Side-chain swaps in a nanobody against a Pyrobaculum ArsR-family regulator

The target is an ArsR-family transcriptional regulator from Pyrobaculum.

Target sequence: MARAKSATSLSDPRRAEILKLIEENGPLTQSQIAKAMGMTWGQVQWHLYVLERDRKVRRVVKDGVTYYVSANASIDLLLE

Starting nanobody, numbered sequentially along the chain: QVQLVESGGALVQPGGSLRLSCAASGFSLRFFDTRWYRQAPGKEREWVAGMKGRSESTSYEDSVKGRFTISRDDARNTVYLQMNSLKPEDTAVYYCNVDYKRDYWGQGTQVTVSS

This is the structural model for those sequences.
Amino acid sequence: MARAKSATSLSDPRRAEILKLIEENGPLTQSQIAKAMGMTWGQVQWHLYVLERDRKVRRVVKDGVTYYVSANASIDLLLE
Amino acid sequence: QVQLVESGGALVQPGGSLRLSCAASGFSLRFFDTRWYRQAPGKEREWVAGMKGRSESTSYEDSVKGRFTISRDDARNTVYLQMNSLKPEDTAVYYCNVDYKRDYWGQGTQVTVSS
Repeated sequence: MARAKSATSLSDPRRAEILKLIEENGPLTQSQIAKAMGMTWGQVQWHLYVLERDRKVRRVVKDGVTYYVSANASIDLLLE
Repeated sequence: QVQLVESGGALVQPGGSLRLSCAASGFSLRFFDTRWYRQAPGKEREWVAGMKGRSESTSYEDSVKGRFTISRDDARNTVYLQMNSLKPEDTAVYYCNVDYKRDYWGQGTQVTVSS
């Protein structure tokens, strides 16, 4: 259903690097991603929207704070 | 778990060289700013050198420029400080610092430059 879109979504080198950042260092907030990537909050927002739409990342809310994790991340680690 | 472990500190003669290592675990260094600090007995901790994560641009405190080089091996997740032309005033505990989610510090490694 959405697998072809996943390949397209990772053709952008900056978006692919955001995914790697999250995979290697998550959970991360949008602001932490922006700082690590040297991008504006709004630039990151668009990339995260695309990655989430294509099921490469997920949002998790803990104590009112939204974090991004890779789609394959263990939920148990996020709730600790 | 985030951990930084420094190594490579030793006793050397003036004019000698050392290479310090800071091995990181629990996150990948290449996206985050890394810094070396040092603290001599009775003095405040001072910044020595820094490397930006993605851009890899480096900066140095004036007294070490041309003598010290910061570098990073992404495959080993390790940052280094190559110290050449060492002087007695370089004697200090050297600390690795990373600005990841917050500041993380290693335990330090002792460098002593003495004749």

All structures and binding effects here come from prediction, not laboratory measurement.

The first variant is S28T/K101Y. In the starting binder, Ser28 (CDR1) hydrogen-bonds to the target's Glu24 and Asn25, while Lys101 (CDR3) lies against target Leu28 and hydrogen-bonds to the Pro27 backbone. The pair is predicted to weaken binding, so the start remains the incumbent, the best design so far. No reliable pose emerges. Tyrosine may fit this target loop less well than flexible lysine, but either swap could be responsible.

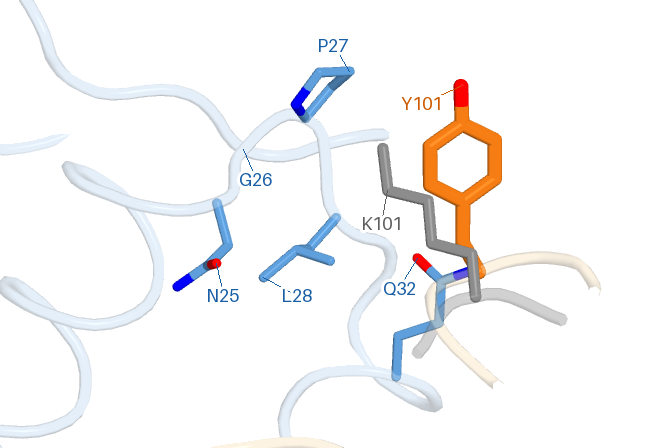
K101Y near target Pro27 and Leu28, with the old side chain gray, the new one orange and target residues blue. Throughout, dashed lines are the polar contacts of just the one model drawn; some don't hold up in repeat predictions, and the text doesn't count them.

Next is F31L, in CDR1, where Phe31 rests against target Lys20 and Leu21. The modelled interface is plausibly less stable, and the binder's placement becomes uncertain. Leucine is still hydrophobic, so the ring's broad, flat surface probably matters.

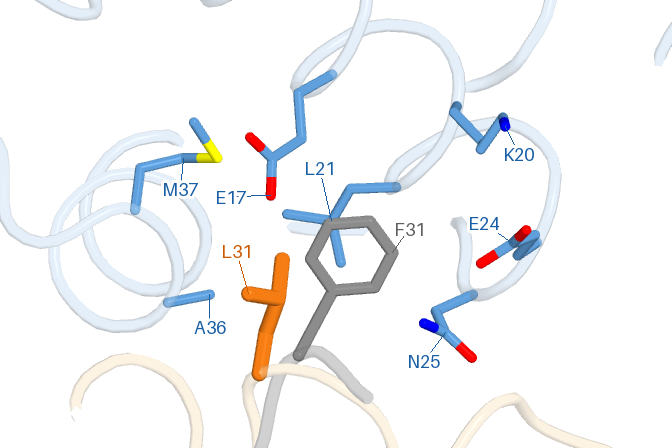
F31L near target Lys20 and Leu21.

F32W/Y100D changes two aromatics. Phe32 (CDR1) contacts target Leu21, Asn25 and Ala36, and Tyr100 (CDR3) leans on Asn25 and hydrogen-bonds to its backbone. The binder is predicted to hold on more loosely than the incumbent. There is no dependable pose to inspect, but tryptophan could crowd its site, and aspartate lacks tyrosine's reach.

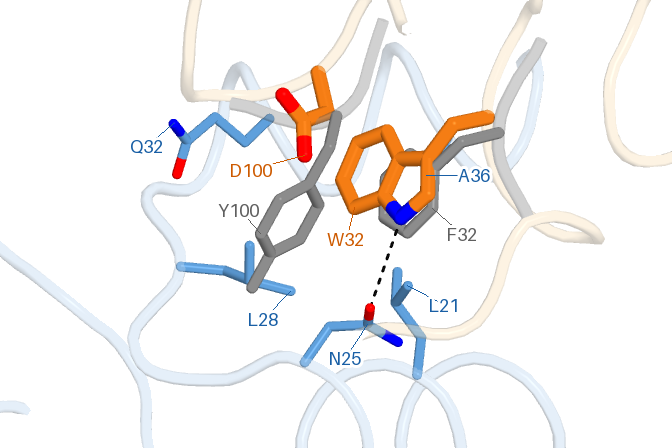
F32W/Y100D near target Leu21, Asn25 and Ala36.

R102G removes a CDR3 side chain with no steady target contact. The complex is expected to form about as readily, and the swap is not kept. Glycine makes no contact either, though the binder's Lys101 gains a hydrogen bond to the target's Asn25 backbone. The arginine looks dispensable.

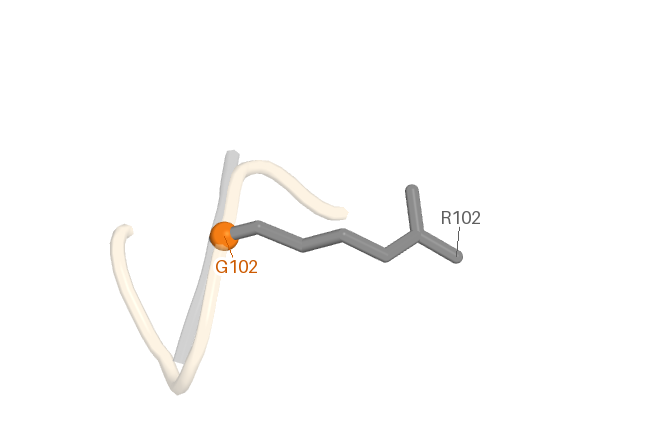
R102G, with no target residue close enough to draw.

Y100P replaces the tyrosine that sits against target Asn25. This weakens predicted binding and leaves the pose unresolved. Proline has neither the aromatic ring nor the hydroxyl, and it may also distort CDR3.

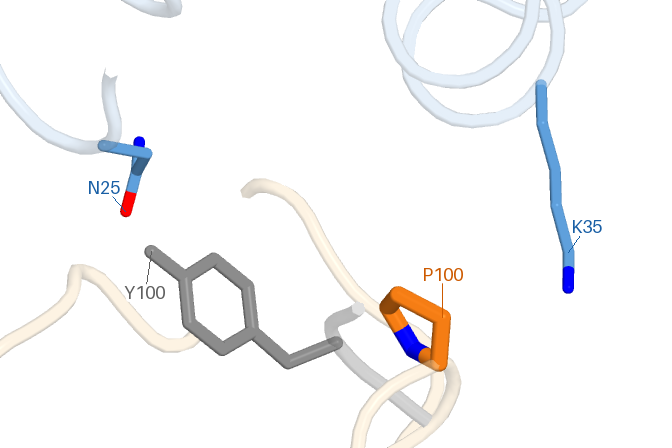
Y100P overlaid on the incumbent's pose, near target Asn25 and Lys35.

F32Y/D99H alters the ring beside target Leu21 and Ala36, along with CDR3's Asp99, which forms a salt bridge with target Lys35. The computed interface is plausibly less stable, with no trustworthy pose. An added hydroxyl may suit that largely nonpolar patch poorly, and histidine cannot supply the negative charge.

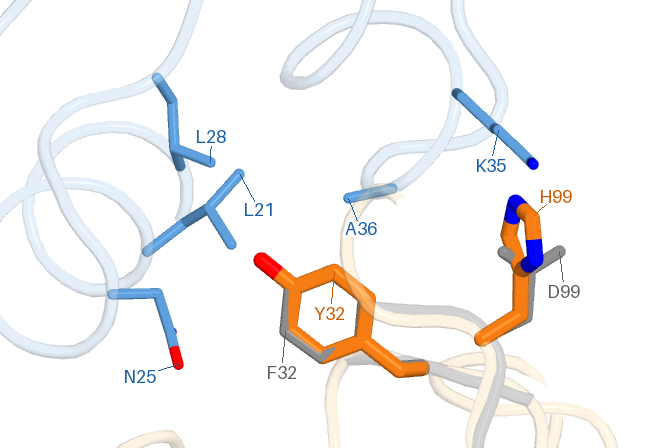
F32Y/D99H overlaid on the incumbent's pose, near target Leu21, Lys35 and Ala36.

S28T/T34S revisits the serine bonded to target Glu24 and Asn25 and changes Thr34, a CDR1 residue with no regular contact. The binder is predicted to hold on more tightly, and this becomes the incumbent. Thr28 keeps serine's contacts and Ser34 adds none, so contacts don't explain the gain. Threonine is evidently acceptable here, which shifts suspicion in the first variant toward K101Y.

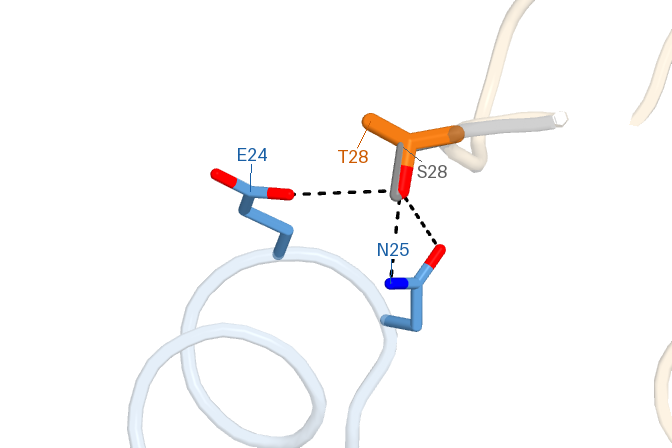
S28T near target Glu24 and Asn25.

R30K/R54N replaces two arginines. Arg30 (CDR1) forms salt bridges with target Glu17 and Glu24, while Arg54 (CDR2) lies along target Met37 and hydrogen-bonds to its backbone. The complex is expected to form far less readily, and no clear pose appears. Lysine preserves the charge at 30, so the short, neutral asparagine at 54 is the likelier culprit.

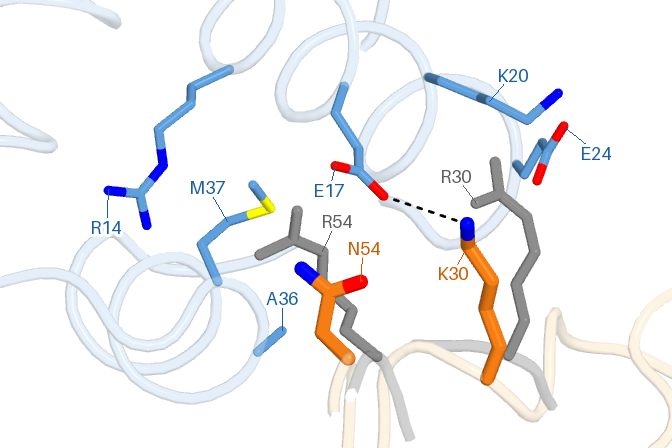
R30K/R54N near target Glu17, Glu24 and Met37.

R30I/R54D changes the same arginines, partners of the target's glutamates and Met37. It greatly weakens predicted binding, again without a credible pose. Removing both positive charges and placing an acid near target Glu17 is probably a poor electrostatic match.

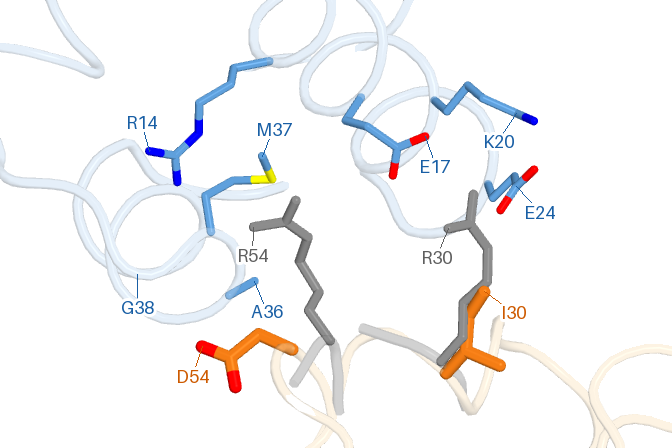
R30I/R54D overlaid on the incumbent's pose, near target Glu17, Glu24 and Met37.

R30H/S55A replaces the salt-bridging Arg30, which also sits near the target's positively charged Lys20, and CDR2's Ser55, which has no steady contact. The modelled interface is plausibly more stable, making this the incumbent. His30 only grazes target Glu17 and Ala55 makes no lasting contact, but the binder's Arg54 now forms a salt bridge with Glu17. That handover, or less repulsion from Lys20, may explain the gain, though neither swap is tested alone.

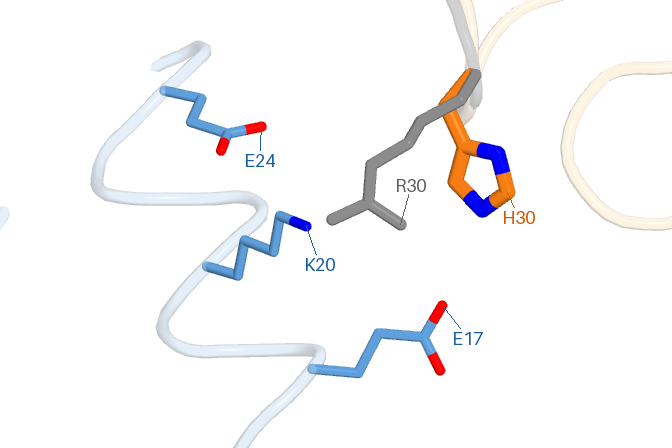
R30H near target Glu17, Lys20 and Glu24.

E56G removes a CDR2 glutamate that has no persistent contact with the target. The binder is predicted to grip more tightly than the incumbent, so the swap is carried forward. Gly56 has no such contact either. Altered loop flexibility or the lost negative charge might help, but the contacts offer no explanation.

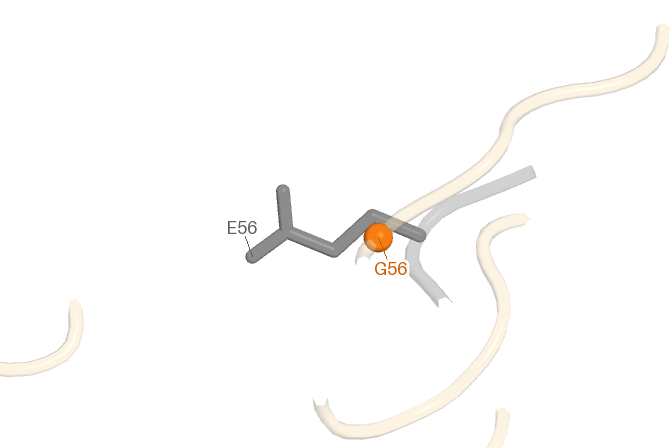
E56G, with no target residue close enough to draw.

F31H/F32V replaces both CDR1 phenylalanines. Phe31 now contacts target Glu17, Lys20, Leu21 and Met37, while Phe32 still covers Leu21, Asn25 and Ala36. The complex is expected to form much less readily, and the pose is uncertain. A polar ring and a small branched side chain probably cover this hydrophobic patch poorly.

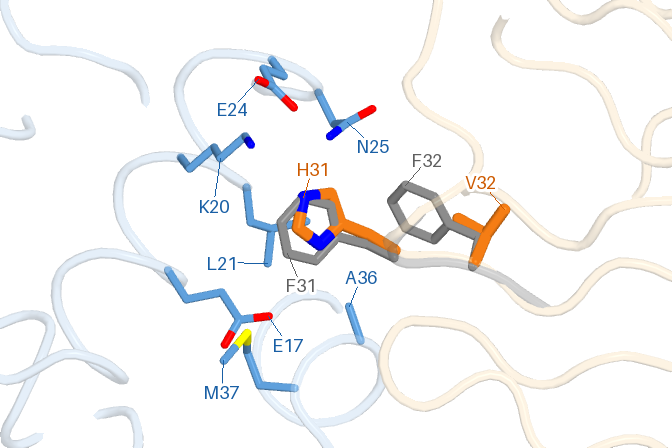
F31H/F32V overlaid on the incumbent's pose, near target Leu21, Ala36 and Met37.

T28I/Y100F removes the hydroxyls that bond to target Glu24 and Asn25 (from Thr28) and to the Asn25 backbone (from Tyr100). Predicted binding weakens sharply. Both new residues still lie against the target, and Ile28 keeps its main-chain bond to Asn25, but the side-chain hydrogen bonds disappear. The binder's Phe31 also loses target Lys20. Nonpolar contact alone seems insufficient here.

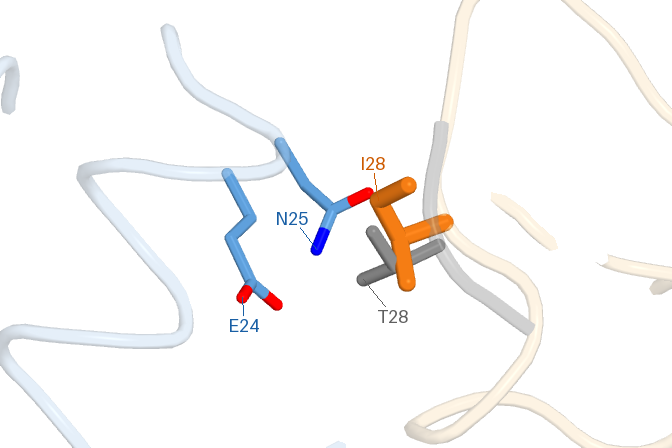
T28I near target Glu24 and Asn25.

F31W/D99Q changes the ring over target Leu21 and Met37 and the acid paired with target Lys35. The computed interface is plausibly much less stable, with no convincing pose. Tryptophan may be too bulky and glutamine cannot form the salt bridge, but their effects can't be separated.

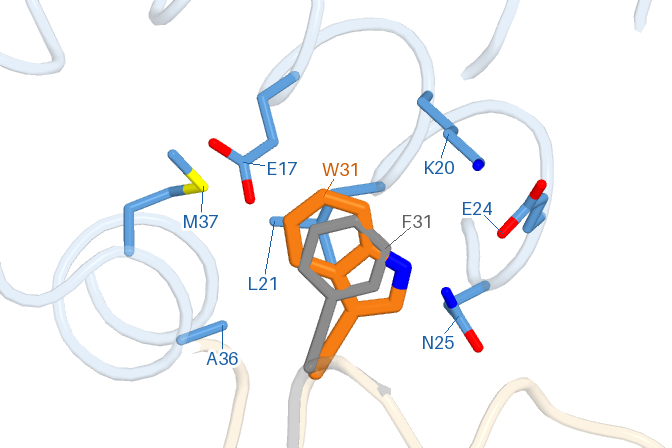
F31W overlaid on the incumbent's pose, near target Lys20, Leu21 and Met37.

T28V changes only the threonine bonded to target Glu24 and Asn25. The binder is predicted to hold on more loosely. Val28 keeps the Glu24 packing and the main-chain bond to Asn25 but loses the side-chain hydrogen bonds. Since valine is nearly threonine's shape, this is good evidence that the hydroxyl matters.

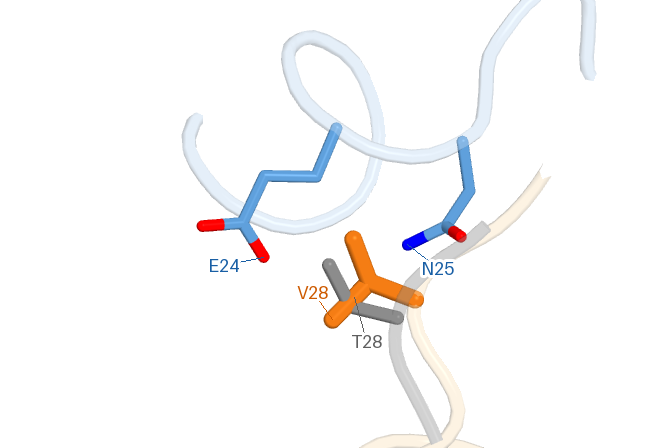
T28V near target Glu24 and Asn25.

T28A/F31L replaces that same hydroxyl-bearing residue and the ring against target Leu21. The complex is expected to form far less readily, and no firm pose results. Both swaps likely contribute, since losing the hydroxyl and introducing Leu31 were each unfavorable in earlier single-swap variants.

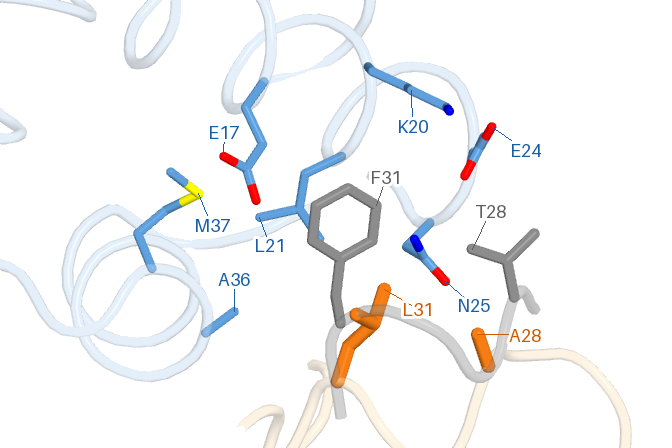
T28A/F31L near target Leu21, Glu24 and Asn25.

F31Y/R102G adds a hydroxyl to the ring spanning target Glu17, Lys20, Leu21 and Met37, and removes the non-contacting Arg102. This greatly weakens predicted binding. Tyr31 retains only Glu17 and Leu21, the binder's Phe32 loses Leu21, and Gly102 stays out of contact. R102G alone was about neutral in the starting design, so the likely cause is tyrosine unsettling both rings.

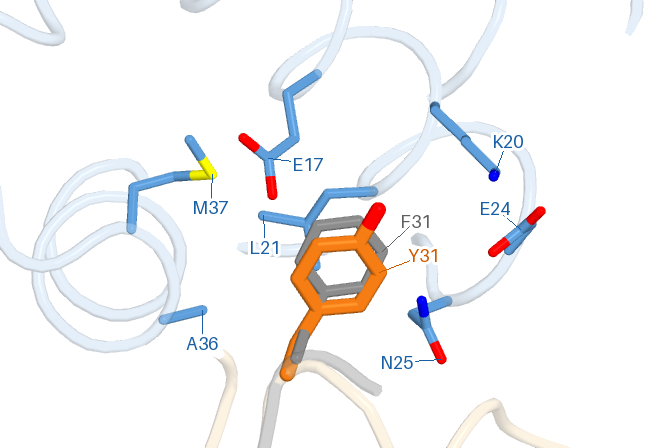
F31Y near target Glu17, Lys20, Leu21 and Met37.

The best design overall is the incumbent established by E56G, carrying S28T/R30H/T34S/S55A/E56G. It is predicted to bind far better than the start, with moderate confidence in the modelled interface.

Final sequence: QVQLVESGGALVQPGGSLRLSCAASGFTLHFFDSRWYRQAPGKEREWVAGMKGRAGSTSYEDSVKGRFTISRDDARNTVYLQMNSLKPEDTAVYYCNVDYKRDYWGQGTQVTVSS

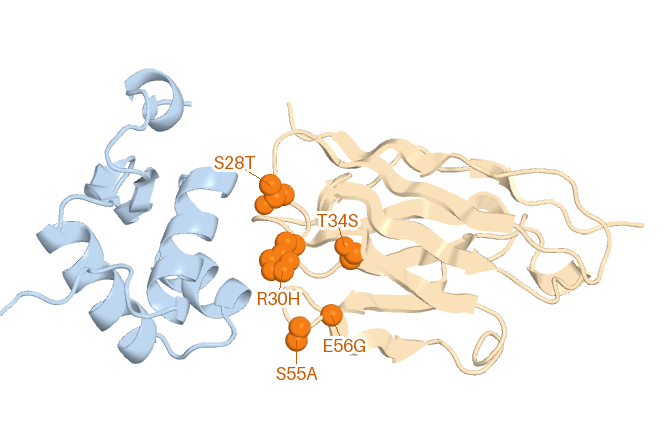
The final complex, with the target pale blue, the binder pale orange and side chains that differ from the start shown as orange spheres.

For this target, the predictions favor phenylalanines at binder positions 31 and 32, covering the helical patch around target Leu21, Ala36 and Met37. Every variant with a smaller, larger or more polar residue there fares worse, although only position 31 is changed alone. Position 28 wants a small hydroxyl-bearing side chain for target Glu24 and Asn25, and position 100 favors tyrosine against Asn25.

The predictions also support keeping the binder's Arg54 for target Glu17 and Met37, Asp99 for Lys35, and Lys101 for the Pro27 and Leu28 loop, though that evidence comes only from paired swaps. Position 30 can do without arginine, and positions 34, 55 and 56, which lack steady contacts, leave room for improvement. Avoid reshaping the phenylalanines, removing the bonding hydroxyls, or giving up the charges at 54 and 99.